Scientist: A lone tryptophan sits on a helix in this site on a Pseudomonadota acylphosphatase, and our binder is an antibody Fv.

The target is: MSEHRSVAIIVRGRVQGVGYRAWTKGVAEARGLAGTVRNRQDGSVEAHLAGPAEAVAAVIEACRQGPPGARVEDLTVSDRAASSPAAGTRGVQILPTA

The starting design is: VH: QVQLQESGPGLVKPSETLSLTCTVSGGSINGPGDLWGWIRQPPGKGLEWIGSIGSGGRTNYNPSLKSRVTISVDTSKNQFSLKMNSMTAADTAVYYCAREELIPDDSDDDSYVNALLYWGQGTLVTVSS VL: QSALTQPPSVSGAPGQRVAISCTGSSANIGAGSRVHWYQQLPRTAPKLLIYGTSSRASGVPDRFSGSQSGTSASLVITGLQPEDEADYFCQSNDYSLLTTVFGTGTKVTVL

Structure prediction before any mutation:
Amino acid sequence: MSEHRSVAIIVRGRVQGVGYRAWTKGVAEARGLAGTVRNRQDGSVEAHLAGPAEAVAAVIEACRQGPPGARVEDLTVSDRAASSPAAGTRGVQILPTA
Amino acid sequence: QVQLQESGPGLVKPSETLSLTCTVSGGSINGPGDLWGWIRQPPGKGLEWIGSIGSGGRTNYNPSLKSRVTISVDTSKNQFSLKMNSMTAADTAVYYCAREELIPDDSDDDSYVNALLYWGQGTLVTVSS
Amino acid sequence: QSALTQPPSVSGAPGQRVAISCTGSSANIGAGSRVHWYQQLPRTAPKLLIYGTSSRASGVPDRFSGSQSGTSASLVITGLQPEDEADYFCQSNDYSLLTTVFGTGTKVTVL
Repeated sequence: MSEHRSVAIIVRGRVQGVGYRAWTKGVAEARGLAGTVRNRQDGSVEAHLAGPAEAVAAVIEACRQGPPGARVEDLTVSDRAASSPAAGTRGVQILPTA
Repeated sequence: QVQLQESGPGLVKPSETLSLTCTVSGGSINGPGDLWGWIRQPPGKGLEWIGSIGSGGRTNYNPSLKSRVTISVDTSKNQFSLKMNSMTAADTAVYYCAREELIPDDSDDDSYVNALLYWGQGTLVTVSS
Repeated sequence: QSALTQPPSVSGAPGQRVAISCTGSSANIGAGSRVHWYQQLPRTAPKLLIYGTSSRASGVPDRFSGSQSGTSASLVITGLQPEDEADYFCQSNDYSLLTTVFGTGTKVTVL
């Protein structure tokens, strides 16, 4: 029985314009996670991910590498209360740049 | 226009190491965003992705080959290389180098795909005693 | 291992329509990974034909088209011509393996 975990992730480096958001959506959904991912105006990528704790941990580790064209310089993780980014929806949604 | 050319031995003995080099012309190997890959095709069979090397020297390998494969780059010569250990007859194949180019996928912003746009002509490597 | 399955061969007469399936899993095509198609004429290197599931590469005639649904993708050739006789390979990302995978390949024969 996996515990449920909800996180916010901020990824910095060469992470925009390299397919990071679509990659994150695919990797997270393949592991049954729900959430959101978006570009930020400061050049970082923000993700909110929720699901089984083991799957969340695995996706965080994959995000440290990112898609093959990315160069991740920093990744910060904050645990969040379970405000569901996907209550009533499934999967990971790409949101507008903020 | 980017051009790629494989070079290396056409014959390798069993248990020995294959070393191939891909020379890139018409573009810099050290450019951002693209990946430089190796693909092989055994005679009469399909394509098998071996691995790639990209930004900052980061490598990605086919899990079934990972224990035997090293891909590296020499930016001073505008080349990237494949080393594959412990060759067997099953490794006889045409080996291709290729550039995986990041292409916009006309859906949303930051929707890009990596596709193998530029290929070398291929070089046959036979593993035989 | 290959994660994408294609029929070994398909055939058609000139002018006919043929379709090539590329079947994957929930970890690749089913997770929304885009599908690329390569044409390999005899004794030549593969050439990019379709990228991003449905976009034609430069110089590719509009009788080639691609689509994706569920865990599968399809390449359709209409108005089949003798020069279309080749091997065709699909490709996608696999998000569980974190790798690129090719399909098993399909030989198209023009009768």

Colleague: Every structure and outcome we discuss is a computed prediction, and none comes from an assay. Numbering runs sequentially along each chain, not by an antibody scheme. Binder residues carry VH or VL, and each variant is compared with the reference, the best design so far.

Scientist: VH S55 in CDR-H2 hydrogen-bonds to target R14, and VH Y112 in CDR-H3 rests against target G17. True or false: VH S55T with VH Y112Q strengthens binding.

Colleague: False; predicted binding is essentially unchanged. The threonine only grazes target R14 and R71, and the glutamine only grazes G17 and V18. Neither original contact appears essential.

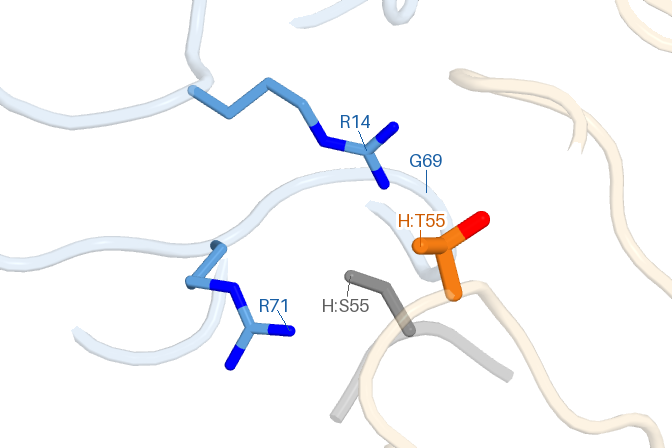
VH S55T is shown near target R14, G69 and R71, with the old side chain gray, the new one orange and target residues blue. Throughout, dashed lines are the polar contacts of just the one model drawn; the text counts only contacts that most of the models share.

Scientist: VH R58 in CDR-H2 hydrogen-bonds to the backbone of target Q65, G66 and P67, and leans on Q65 and P68. Does VH R58T weaken or strengthen the grip?

Colleague: It weakens the predicted grip greatly, and no reliable binding pose emerges. Threonine is probably too short to replace arginine's bonds to this loop.

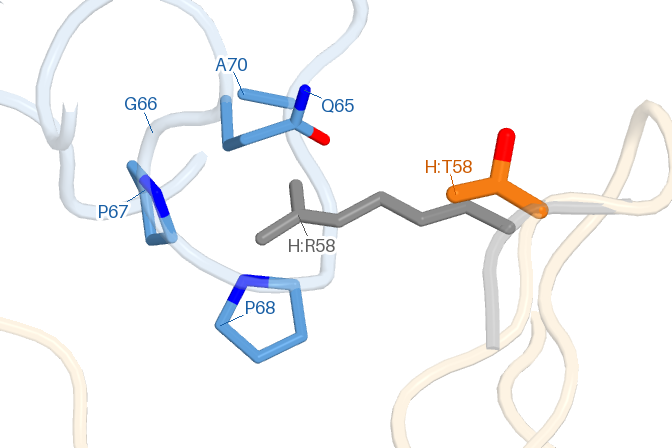
VH R58T is overlaid on the reference pose beside target Q65 to P68 and A70.

Scientist: VH L35 in CDR-H1 contacts target P68. VL Y95 in CDR-L3 lies against target G26 and V27, and its backbone bonds to R31. After VH L35K with VL Y95V, how well does the Fv bind?

Colleague: Far less well, by prediction, with no dependable placement. A charge beside proline could be costly, as could losing the aromatic ring, but this variant cannot separate the two.

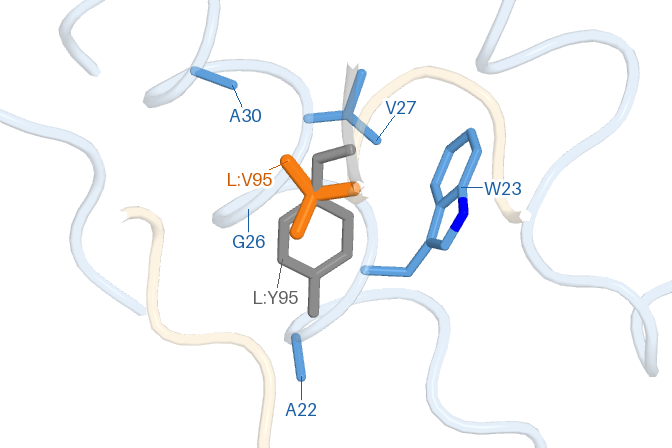
VL Y95V is overlaid on the reference pose near target W23, G26 and V27.

Scientist: Now take VH S55T alone, replacing the serine that bonds to target R14. Keep or toss?

Colleague: Either, since modelled binding is about the same, so the reference stays. The hydrogen bond disappears and threonine just brushes target R71, which again suggests that the bond contributes little.

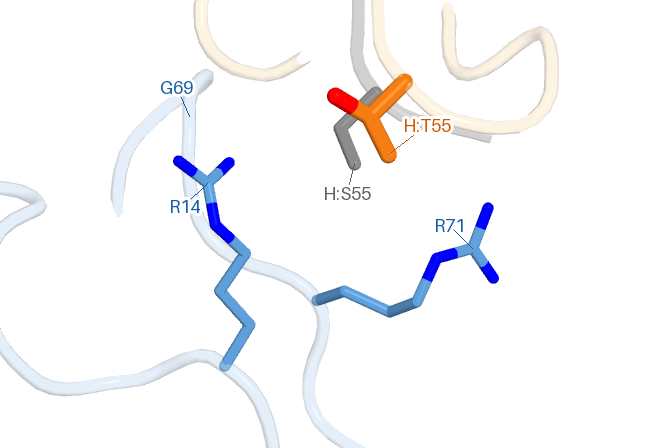
VH S55T appears with target R14, G69 and R71.

Scientist: VL Y95M replaces the ring lying on target G26 and V27. True or false: this variant binds less tightly than the reference.

Colleague: True, it is predicted to bind much less tightly, and its pose is uncertain. Hydrophobic character alone seems insufficient. Glycine leaves a flat patch on a helix, which a ring may cover better than flexible methionine can.

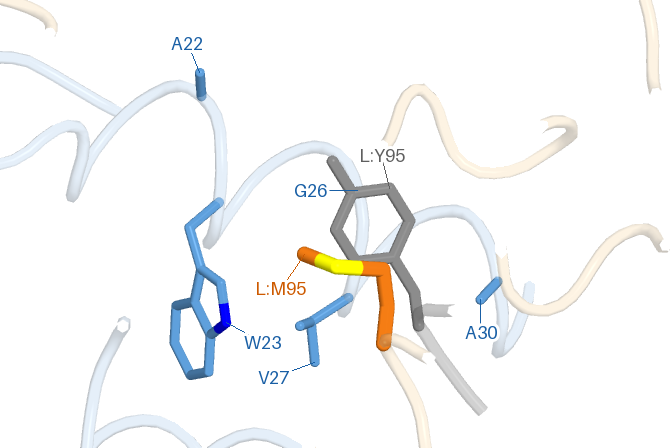
VL Y95M appears with target W23, G26 and V27.

Scientist: In CDR-H3, VH D105 has no lasting target contact, while VH Y112 touches target G17. True or false: VH D105V with VH Y112L strengthens binding.

Colleague: True, predicted binding improves, and both replacements enter the reference. Leucine still sits on target G17, valine finds no steady partner, and VH S55 loses its bond to target R14. These contacts do not explain the gain, and neither replacement can take the credit alone.

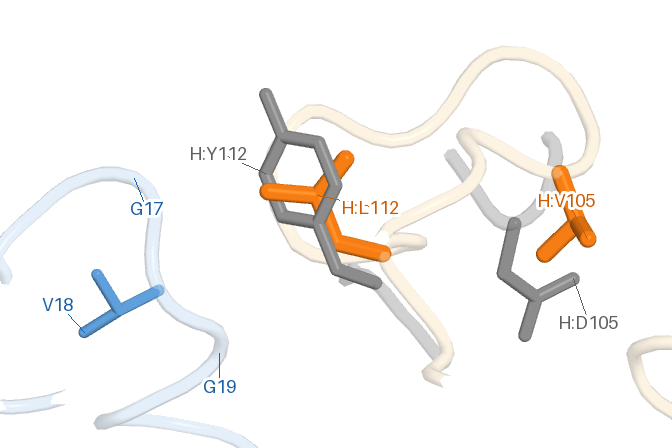
VH Y112L and VH D105V are shown with target G17, V18 and G19.

Scientist: VH N60 in CDR-H2 only just reaches target P68. Does VH N60W weaken or strengthen the grip?

Colleague: It strengthens the computed grip and is carried forward. Tryptophan spreads across target Q65 and P67 through A70, and hydrogen-bonds to the backbone of G66 and P67. A loop rich in proline and glycine offers rings and exposed backbone, which probably suit a broad aromatic side chain.

The neighbors adjust too. VH R58 gives up target G66, P67 and P68 and bonds to the backbone of R64. VH L35 gains contact with target G69, and the backbone of VH T59 bonds to target Q65.

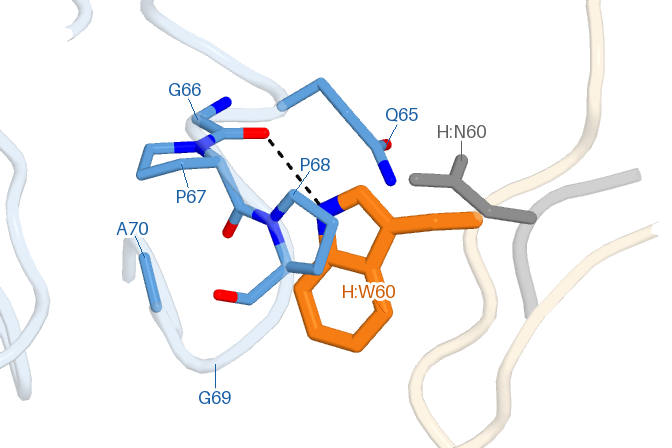
VH N60W is shown beside target Q65 through A70.

Scientist: VL N93 in CDR-L3 makes no consistent contact with the target. After VL N93Y, how well does the Fv bind?

Colleague: Far better than before, according to the prediction, and this becomes the reference. Tyrosine both presses against target W23 and hydrogen-bonds to it, apparently spanning a gap that asparagine cannot. Meanwhile, VH R58 loses its bonds to target R64 and Q65 and settles against R71, despite their like charges.

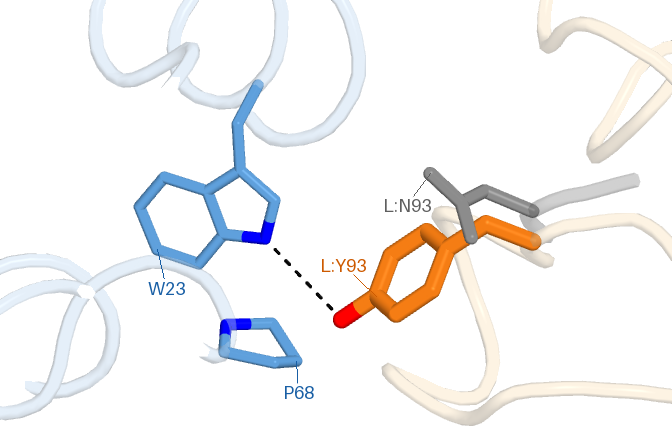
VL N93Y is shown with target W23 and P68.

Scientist: VH D109 in CDR-H3 now forms a salt bridge with target R21, and VH L112 rests on target G17. VH D109Y with VH L112W: keep or toss?

Colleague: Either; expected binding hardly moves, so the reference stands. Tyrosine loses the bridge and skims target A22 and I94, while tryptophan keeps the G17 contact. VH D110 gains contact with target G19 and bonds to the backbone of Y20 and R21, which may offset any loss.

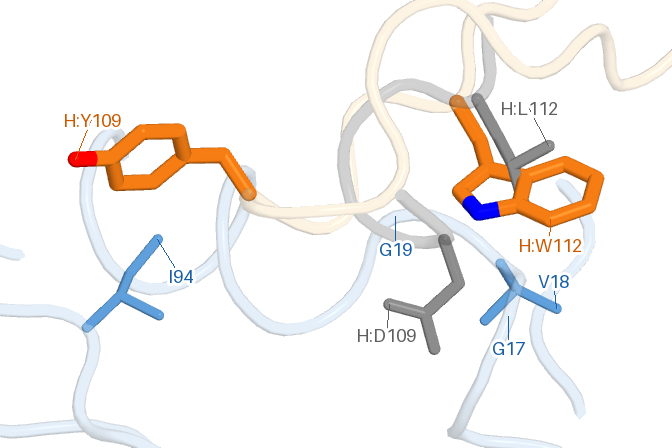
VH D109Y and VH L112W appear near target G17, V18, G19 and I94, with the old binder overlaid on the new pose.

Scientist: VH L112 touches target G17, and VH N114, also in CDR-H3, grazes target P68. True or false: the variant with VH L112H and VH N114Q binds less tightly than the reference.

Colleague: False; predicted binding is roughly equal, and neither is adopted. Histidine makes only faint contact with target G17 and G19, while glutamine bonds to the backbone of P68. A small loss and gain may cancel, or both may matter little.

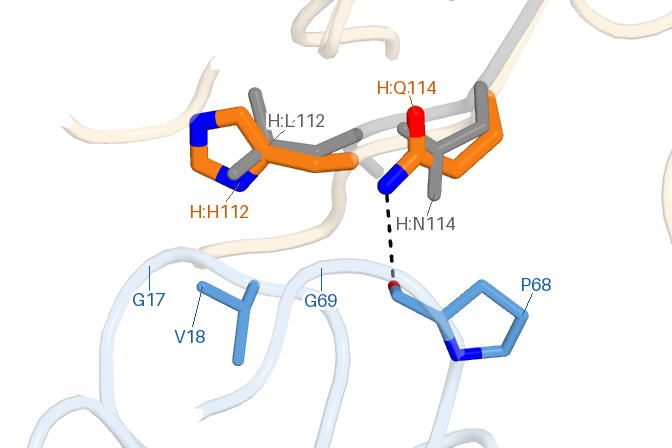
VH L112H and VH N114Q appear with target G17, V18, P68 and G69.

Scientist: VH D109E lengthens the acidic side chain that pairs with target R21. True or false: it strengthens binding.

Colleague: False; computed binding is essentially unchanged, so aspartate stays. Glutamate keeps the salt bridge, lies against target G17, and hydrogen-bonds to its backbone and to N39. Extra polar contacts may only repay the cost of shedding water and fixing a longer side chain in place.

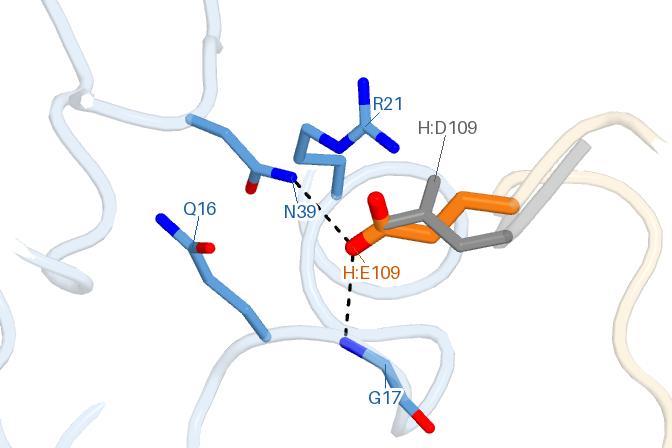
VH D109E is shown with target Q16, G17, R21 and N39.

Scientist: VH R58 now lies against target R71 and bonds to the backbone of V72, while VH L112 sits on target G17. Does VH R58N with VH L112Y weaken or strengthen the grip?

Colleague: Neither; the modelled grip is much the same, and the reference holds. Asparagine lightly touches target A70 and R71, and tyrosine covers G17. The arginine seems more dispensable than in the starting design, perhaps because VH W60 now holds the loop. Removing the charge repulsion may also compensate.

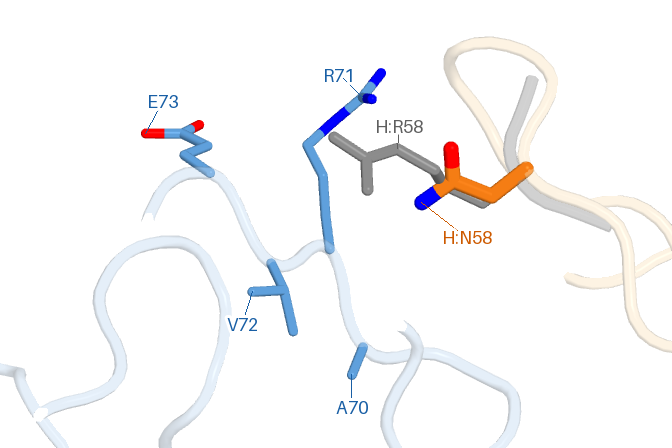
VH R58N is shown beside target A70 through E73.

Scientist: VH P32 in CDR-H1 brushes target R14, and VH D109 pairs with target R21. After VH P32N with VH D109Q, how well does the Fv bind?

Colleague: It is expected to bind about as well as before, so neither is retained. Asparagine also brushes target R14, and glutamine makes only glancing contact with G17, R21 and N39. This salt bridge appears optional.

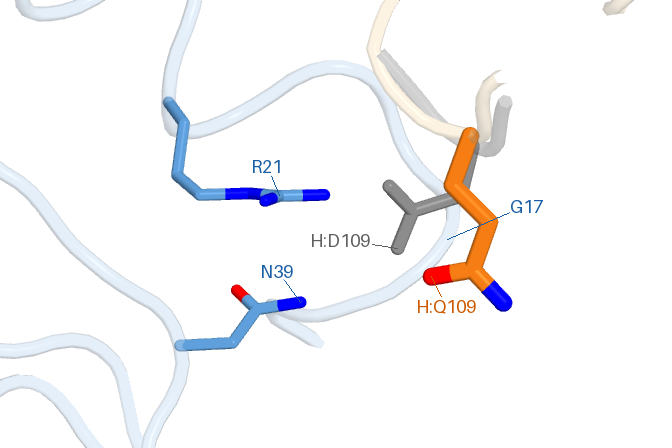
VH D109Q appears with target G17, R21 and N39.

Scientist: VH L35 contacts target P68 and G69, and VH W60 covers target Q65 and P67 through A70 while bonding to the G66 backbone. VH L35V with VH W60I: keep or toss?

Colleague: Toss; predicted binding worsens sharply. Each smaller side chain contacts only target P68. VH R58 leaves target R71 and V72 and returns to Q65 and G66, without making up the loss. Reduced coverage of the loop is the likely cause, though each replacement's share is unknown.

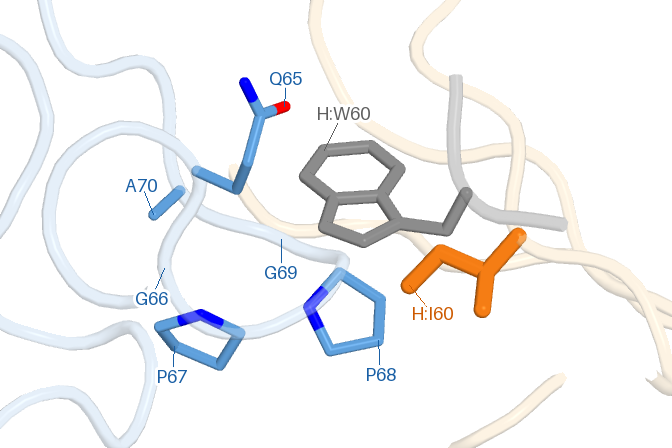
VH W60I is shown beside target Q65 through A70.

Scientist: VH D109R reverses the charge that pairs with target R21. True or false: this variant binds less tightly than the reference.

Colleague: False; computed binding is roughly equal, and the reference is unchanged. The arginine has no persistent target contact, so it may avoid repulsion by turning toward solvent. VH D110, which also pairs with target R21 in the reference, may be enough.

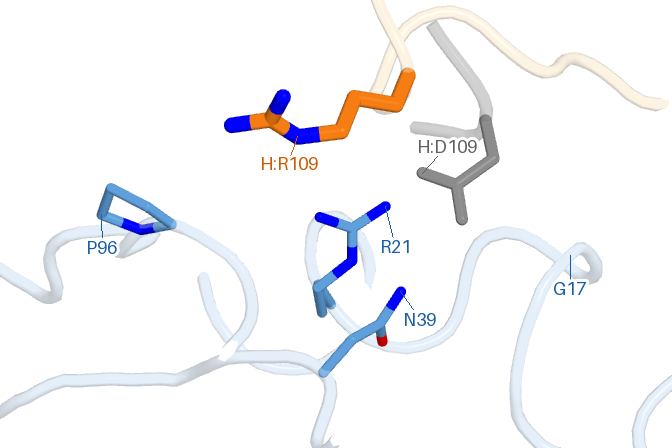
VH D109R appears with target G17, R21, N39 and P96.

Scientist: VL Y95 now lies across target W23, G26 and V27, with its backbone still bonded to R31. True or false: VL Y95S strengthens binding.

Colleague: False; predicted binding gets far weaker, and no convincing pose remains. Serine keeps a hydroxyl and could in principle make the same backbone bond, so the missing ring is the likely problem.

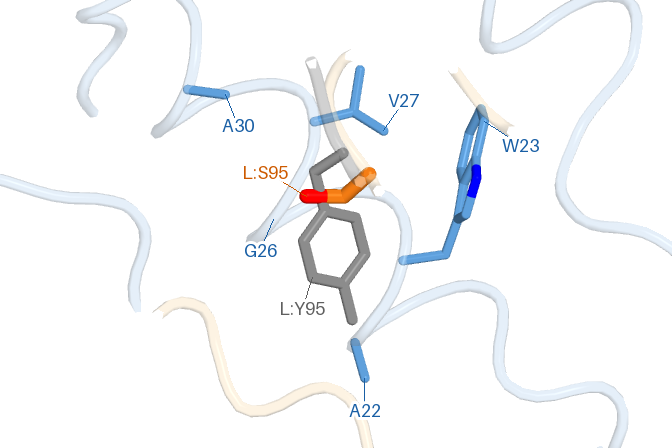
VL Y95S is overlaid on the reference pose near target W23, G26 and V27.

Scientist: Which design comes out best overall?

Colleague: The one carrying VH N60W, VH D105V, VH Y112L and VL N93Y, which is predicted to bind far better than the start, with a confidently modelled interface.

Its sequence is: VH: QVQLQESGPGLVKPSETLSLTCTVSGGSINGPGDLWGWIRQPPGKGLEWIGSIGSGGRTWYNPSLKSRVTISVDTSKNQFSLKMNSMTAADTAVYYCAREELIPVDSDDDSLVNALLYWGQGTLVTVSS VL: QSALTQPPSVSGAPGQRVAISCTGSSANIGAGSRVHWYQQLPRTAPKLLIYGTSSRASGVPDRFSGSQSGTSASLVITGLQPEDEADYFCQSYDYSLLTTVFGTGTKVTVL

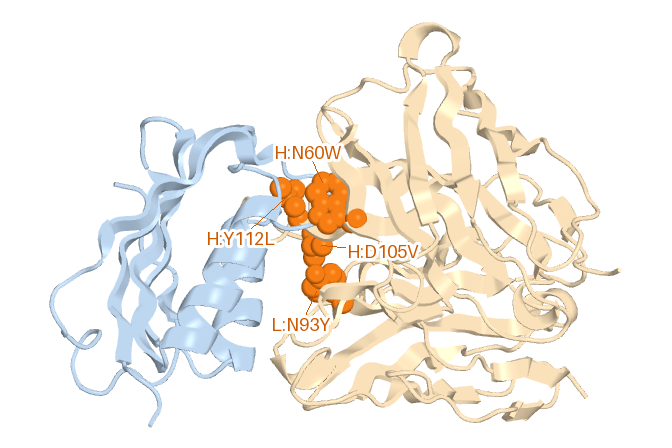
The whole final complex shows the target in pale blue, the binder in pale orange and the side chains that differ from the start as orange spheres.

Scientist: So what does this target want from a binder?

Colleague: The predictions favor aromatic side chains on two patches. On the helix, they favor tyrosine at VL 93 to contact and hydrogen-bond to target W23, and tyrosine at VL 95 to cover W23, G26 and V27. Across target Q65 to A70, they favor tryptophan at VH 60, with VH L35 alongside.

CDR-H3 looks more tolerant where it is varied. VH 109 accepts acidic, neutral or basic side chains, and VH 112 accepts several shapes, though always in paired replacements. VH L102 on target V18 and VH D110 on target R21 belong to the interface, but their importance is untested.

The predictions argue against replacing the VL Y95 ring with a small or flexible side chain, shrinking VH L35 and VH W60 together, or shortening VH R58 while it is the main hold on the loop. Added hydrogen bonds alone bring no clear predicted gain, whereas both successful single replacements combine hydrogen bonding with a ring laid against the target.